The surface this binder covers is a mostly helical patch on a HigA family addiction module antidote protein, where nonpolar side chains lie among polar and charged ones. The binder is an 83-residue minibinder that meets the patch mainly through its first and fifth helices. All structures and binding outcomes here are computed predictions, not measurements.

Target sequence: MAKLLDEIHPGEILIEDFLRPMGISARRLASDIDVSPSRISEIIHGHRPITADTALRLGLFFGMEPRFWLNLQAEYDMRMAERQARDKIAPRIRSLEGRGQDVRRRSSLHPRNS

Starting binder sequence: MPFPELIEALKALKGSVAGVAKALIEDPEIRAEALEIFLDYLDEEDRPEFAKKYAEILEANRGDPGNALSDIQEFAILLKRRR

Backbone model:
């Protein structure tokens, strides 16, 4: 069980590591940081990313660097991209390191018109 | 301990999180005390990995104490959540 956790959405951290231990409801948080309750609900349930605007508000509320929340979001985004999309994306990328060796793809028109 | 108690313990070292962040770079005694606070938050099995990363993060961010502390806190909470 424990070693199967590899994608921790920042919203899970917000509710489980901050709000619950502090006894703060999602509604109170939304009110105190001046955002809609739906924004907090969507973040907590993993349906909305933490943006810079939200990170700033959370940082001010909890007395922490806003970057903490953006870092959590960036870590989540990178793990999701690596896990879910890397194999589909990587073949379509023309790496700069390989570009010097494959310049023929871009140096001339193909001669066959029909 | 819960993560908010970790934050309060760190604040107690210098009166603010910003003060702790600067001291992590500049003050070996505070750096050691903060490390012990983080280790107490973590499960015993994660402590060696954290201690190594703690030193690496501080070195990588000598010019940005706030980012250093944010990176350290992030790593700690992610290790804790994986258990």
């Amino acid at each position: 069980m424990a070693k199967l956790l590899d994608e921790i959405h920042p919203g899970e951290i917000l509710i489980e590591d901050f709000l619950r231990p502090m006894g703060i409801s999602a509604r109170r948080l939304a009110s105190d940081i001046d955002v809609s309750p739906s924004r907090i609900s969507e973040i907590i349930h993993g349906h909305r990313p933490i943006t810079a605007d939200t990170a700033l508000r959370l940082g001010l509320f909890f007395g922490m660097e806003p970057r903490f929340w953006l870092n959590l979001q960036a870590e989540y985004d990178m793990r999701m991209a690596e896990r879910q999309a890397r194999d589909k994306i990587a073949p379509r990328i023309r790496s700069l390191e390989g570009r010097g060796q494959d310049v023929r793809r871009r140096s001339s028109l193909h001669p066959r018109n029909s | 301990m819960p993560f908010p108690e970790l934050i309060e313990a760190l604040k107690a070292l210098k009166g603010s999180v910003a003060g702790v962040a600067k001291a992590l770079i500049e003050d070996p005694e505070i750096r050691a005390e903060a490390l012990e606070i983080f280790l107490d938050y973590l499960d015993e099995e994660d402590r060696p990995e954290f201690a190594k990363k703690y030193a690496e993060i501080l070195e990588a961010n000598r010019g940005d104490p706030g980012n250093a502390l944010s990176d350290i806190q992030e790593f700690a909470i992610l290790l804790k959540r994986r258990r």

Each variant is made from, and compared with, the best design so far, called the reference. The starting binder is the first reference.

Problem: Does the S70→A variant outperform the reference at binding?

Solution: Yes, it is predicted to. In binder helix 5, serine rests against target R67, while alanine touches both R67 and F68. A methyl group plausibly suits that aromatic neighbor better than a hydroxyl does. Binder L78 and R82 also gain contact with target L5. The edit is kept.

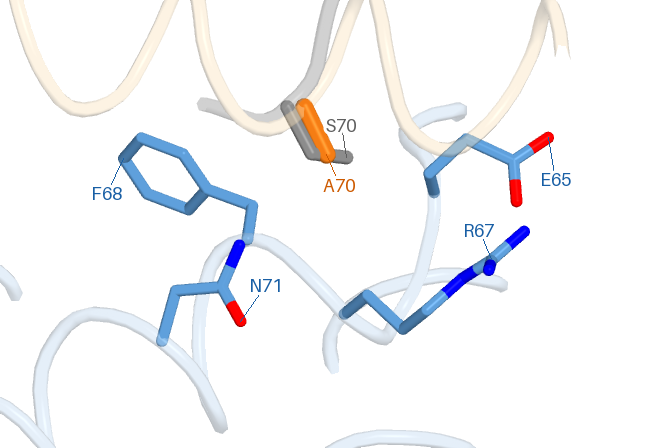
S70→A, with the old side chain in gray, the new one in orange, and target E65, R67, F68 and N71 in blue. Each close-up shows one of several predicted models, with close polar atoms joined by dashes; only those that persist from model to model count as bonds in the text.

Problem: Is binding to the target worse or better with D71→E?

Solution: Better, by prediction. The helix 5 aspartate forms a hydrogen bond with target N71, whereas the longer glutamate, with the same charge, only grazes it. These contacts do not explain the gain. The edit joins the reference.

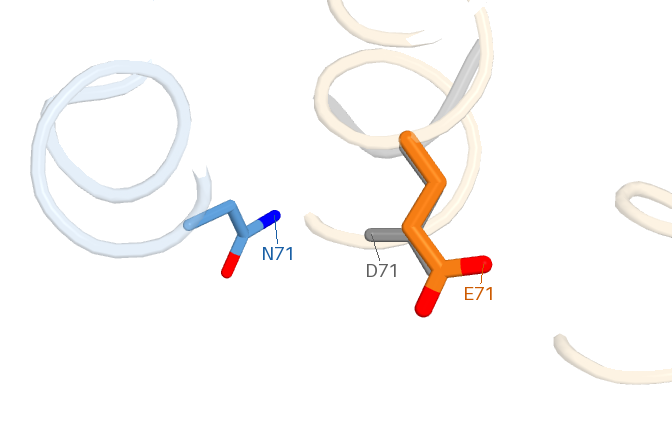
D71→E on the binder, beside target N71.

Problem: Should we worry that E74→V might wreck binding?

Solution: No, it is expected to enhance it. The helix 5 glutamate lies against target N71 and L72, with its negative charge close to target E75. Valine keeps the N71 and L72 contacts and adds target F68, while binder N67 gains a hydrogen bond to target N71. Less repulsion and better nonpolar packing probably both help. The edit is carried forward.

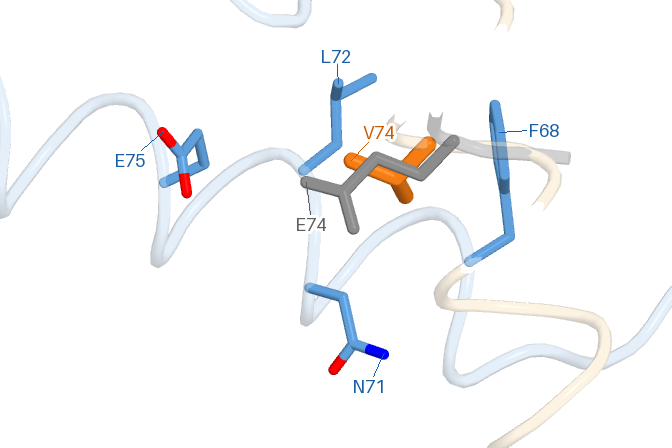
E74→V with target F68, N71, L72 and E75.

Problem: Would you expect V74→W to help this binder engage the target?

Solution: No, it is predicted to hinder engagement severely. Tryptophan still touches target F68 and L72, but trades N71 for E75. Nonpolar character alone is apparently not enough: the large ring system may fit poorly where compact valine sits well. V74 stays.

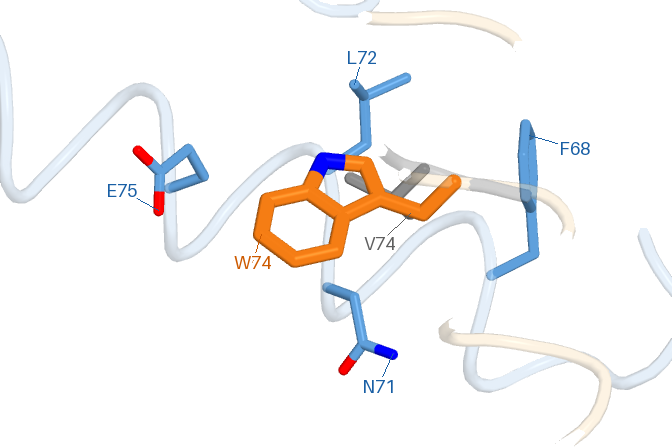
V74→W with target F68, N71, L72 and E75.

Problem: Does N67→Y leave the binder's affinity intact?

Solution: Yes, predicted affinity is about the same. This helix 5 asparagine touches target R67 and hydrogen-bonds to target N71. Tyrosine keeps only the R67 contact, and binder R81 picks up target I13. The hydrogen bond seems dispensable, or its loss is offset. The reference keeps N67.

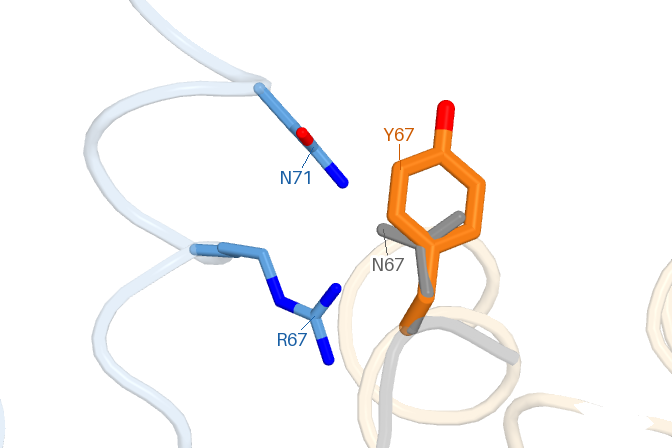
N67→Y beside target R67 and N71.

Problem: Does the R82→F variant bind better than the reference?

Solution: No, they are predicted to perform alike. At the end of helix 5, arginine leans on target L5, while phenylalanine meets target I8 and R79 instead. Exchanging these partners brings no evident benefit, so R82 remains.

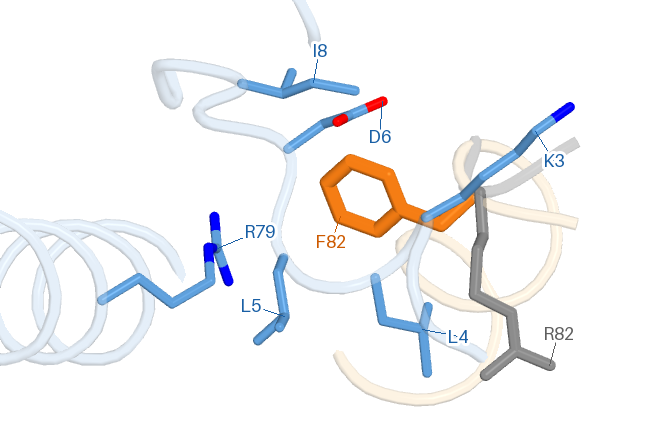
R82→F with target residues including L5, I8 and R79.

Problem: Does R82→I make binding worse or better?

Solution: Neither; modelled binding is essentially unchanged. Isoleucine contacts target L4 in place of L5. Charged, aromatic and branched side chains all fare similarly here, suggesting that this position contributes little. The edit is not kept.

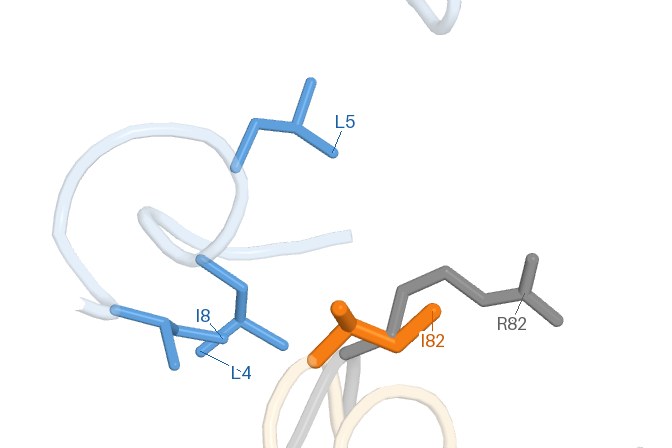
R82→I near target L4, L5 and I8.

Problem: Is there reason to fear that A70→E might wreck binding?

Solution: Yes, binding is predicted to worsen greatly. In the reference, alanine nestles among target E65, R67 and F68. Glutamate retains these neighbors and adds a hydrogen bond to target N71, but binder N67 loses both its own bond to that residue and its contact with target R67. The longer side chain may crowd the site, and its charge may sit badly beside target E65. A70 stays.

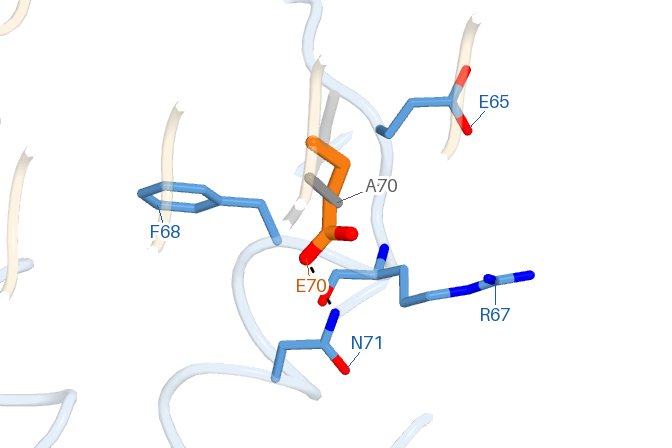
A70→E among target E65, R67, F68 and N71.

Problem: Would you expect I77→F to help the binder engage its target?

Solution: No, computed engagement is far poorer. From helix 5, isoleucine fits against target I13, D17 and F68. Phenylalanine loses F68, binder A70 loses it too, and binder L78 parts from target L72. The bulky ring seems to disturb packing along the helix, and a new contact between binder P4 and target F18 does not make up for it. I77 is retained.

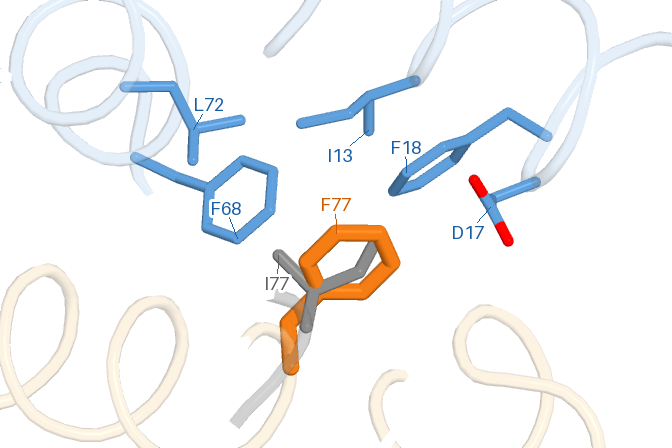
I77→F with target I13, D17, F18, F68 and L72.

Problem: Does R81→F leave affinity intact?

Solution: No, predicted affinity drops. This helix 5 arginine lies along target I8 and E12 and forms salt bridges with E12 and D17. Phenylalanine touches all of these, plus target I13, but cannot pair with the acids. Losing the complementary charge is the likely cost. R81 stays.

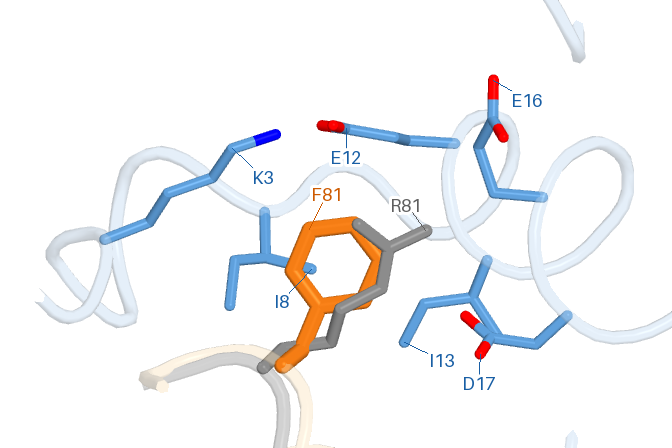
R81→F with target residues including I8, E12, I13 and D17.

Problem: Does the variant combining D64→E and R81→K outperform the reference?

Solution: No, their predicted binding is alike. Binder D64, in a loop, forms a salt bridge with target R67, whereas glutamate finds no lasting partner on the target. Lysine at 81 keeps the bridge to target D17 and pairs with E16 instead of E12. Binder R82 gains target K3, and binder N67 loses its hydrogen bond to target N71. Lysine looks like a workable substitute, though the two edits could mask each other. Neither is kept.

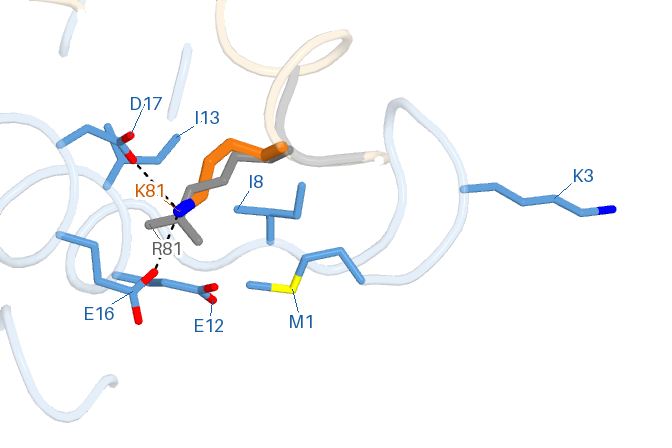
R81→K with target residues including I8, E12, E16 and D17.

Problem: Is binding worse or better with F3→D and E71→D together?

Solution: Far worse, by prediction. In helix 1, F3 presses against target F18 and F68. Aspartate gives up F68 and brings a negative charge near target D17, probably a poor exchange. E71→D restores the hydrogen bond to target N71 but reverses an earlier favorable edit. Among other shifts, binder I77 loses target D17. Both edits may contribute, and both are dropped.

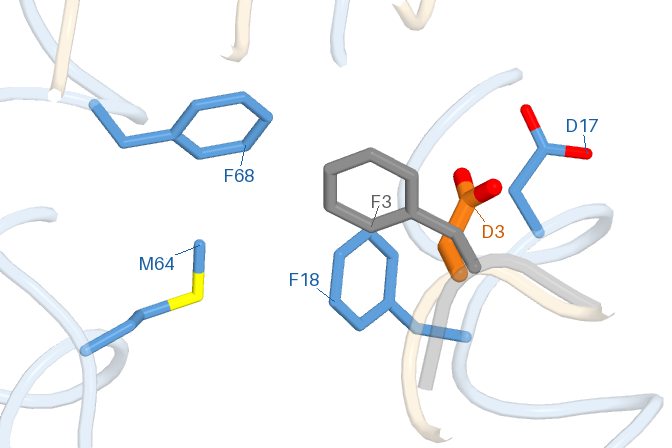
F3→D with target D17, F18, M64 and F68.

Problem: Should we worry that F3→I might spoil binding?

Solution: Yes, binding is predicted to weaken. Isoleucine stays in touch with target F18 but no longer reaches F68, although binder R81 gains target I13. Phenylalanine's broad ring seems better able to span the two target aromatics. F3 remains.

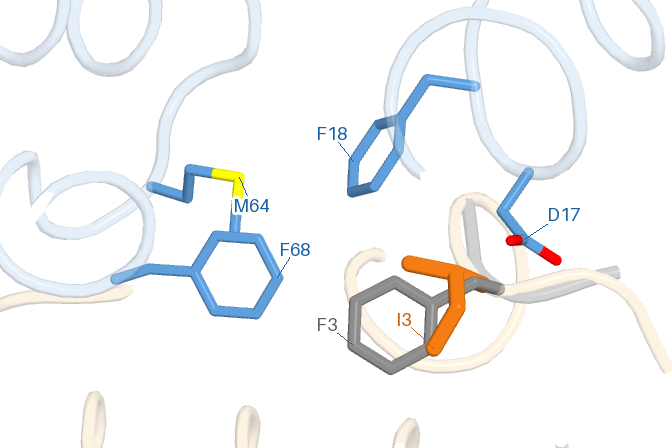
F3→I with target D17, F18, M64 and F68.

Problem: Would you expect V74→W together with R81→K to help engagement?

Solution: No, the pair is predicted to hinder it badly. Tryptophan keeps all of valine's partners this time and adds target E75. Lysine bridges to target D17 but not E12. Since V74→W alone causes a large drop, its bulk is the likelier cause, and losing target N71 is evidently not required for such a drop. Neither edit is kept.

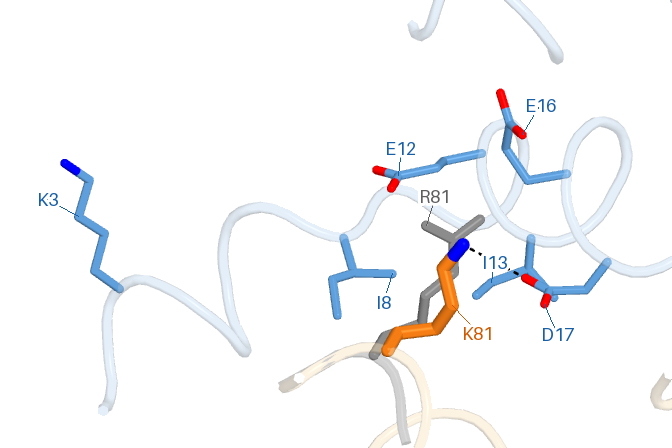
R81→K with target residues including I8, E12, I13 and D17.

Problem: Do V17→S and E71→N together leave affinity unchanged?

Solution: No, predicted affinity increases. In helix 2, serine touches target M64 just as valine does. At binder position 71, asparagine turns a glancing contact with target N71 into a hydrogen bond, while binder I7 loses target F18. Aspartate makes that bond too yet trails glutamate, so any benefit from asparagine may depend on its being neutral. Neither edit is tested alone, so the credit cannot be divided. Both enter the reference.

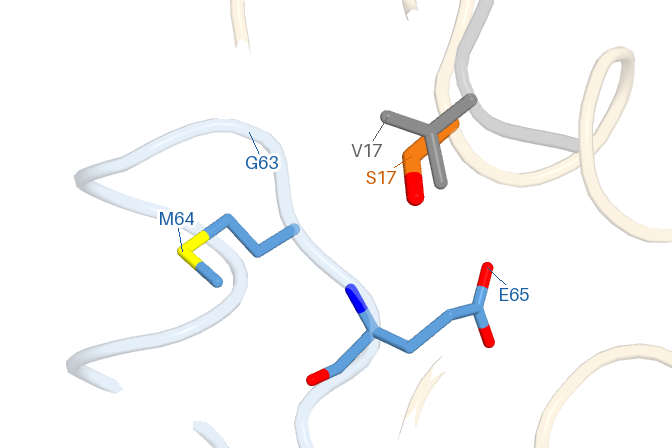
V17→S near target G63, M64 and E65.

Problem: Does the G66→N variant outperform the reference at binding?

Solution: No, the two are modelled as about equal. In helix 5, glycine only brushes target E65, whereas asparagine settles against it. Binder S17 trades target M64 for a hydrogen bond to the backbone of target G63, and binder A70 loses target R67, among other shifts. Gains and losses may cancel. G66 stays.

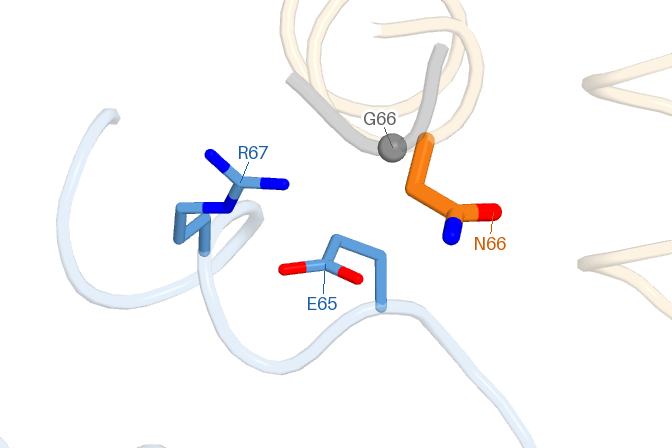
G66→N beside target E65 and R67.

Problem: Is binding to the target worse or better with F3→L?

Solution: Worse, according to the prediction. Leucine touches target D17 and F18 but misses F68, and binder L78 loses target L72. As with isoleucine, an aliphatic side chain appears unable to match the ring's reach. F3 is retained.

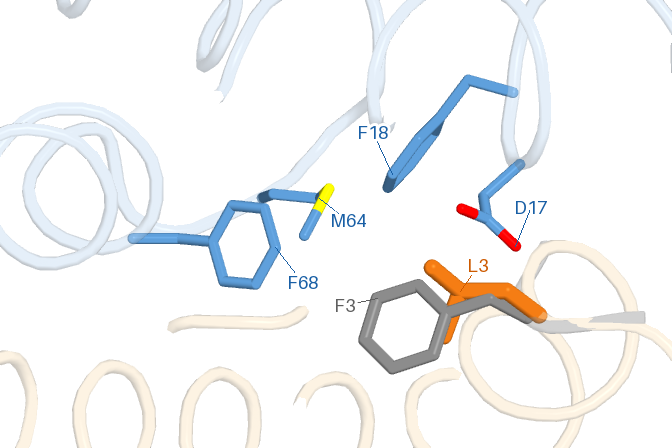
F3→L with target D17, F18, M64 and F68.

The best design overall carries V17→S, S70→A, D71→N (by way of glutamate) and E74→V. It is predicted to bind far better than the starting binder, and its interface is modelled with confidence.

Final binder sequence: MPFPELIEALKALKGSSAGVAKALIEDPEIRAEALEIFLDYLDEEDRPEFAKKYAEILEANRGDPGNALANIQVFAILLKRRR

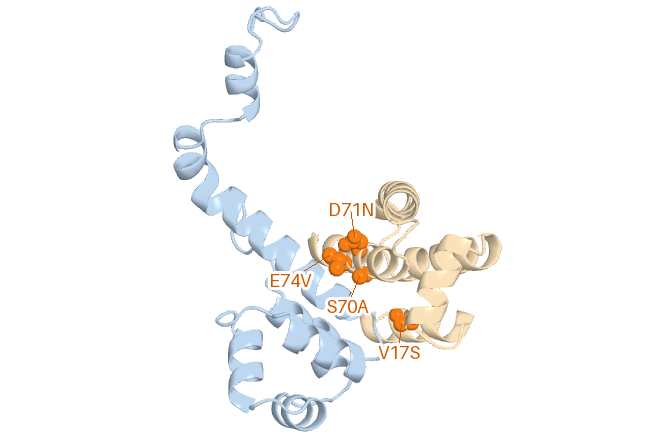
The whole final complex, with the target in pale blue, the binder in pale orange, and side chains that differ from the start as orange spheres.

The predictions favor a binder that surrounds target F68 with nonpolar side chains of suitable size: phenylalanine at binder position 3, which also reaches target F18; small alanine at 70; compact valine at 74, which also meets target L72; and isoleucine at 77, which extends to target I13.

Around this core, they favor a positive side chain at binder position 81, with arginine pairing with target E12 and D17. Asparagine at 71, hydrogen-bonded to target N71, is favored in combination with serine at 17. Binder positions 66, 67 and 82 tolerate the substitutions tried, as does 64 within a paired edit.

The predictions disfavor large aromatics at binder positions 74 and 77, loss of the ring at 3, and loss of the charge at 81. They also argue against acids at 3, 70 and 74, which lie near target D17, E65 and E75 respectively, though the evidence at 3 comes from a paired edit.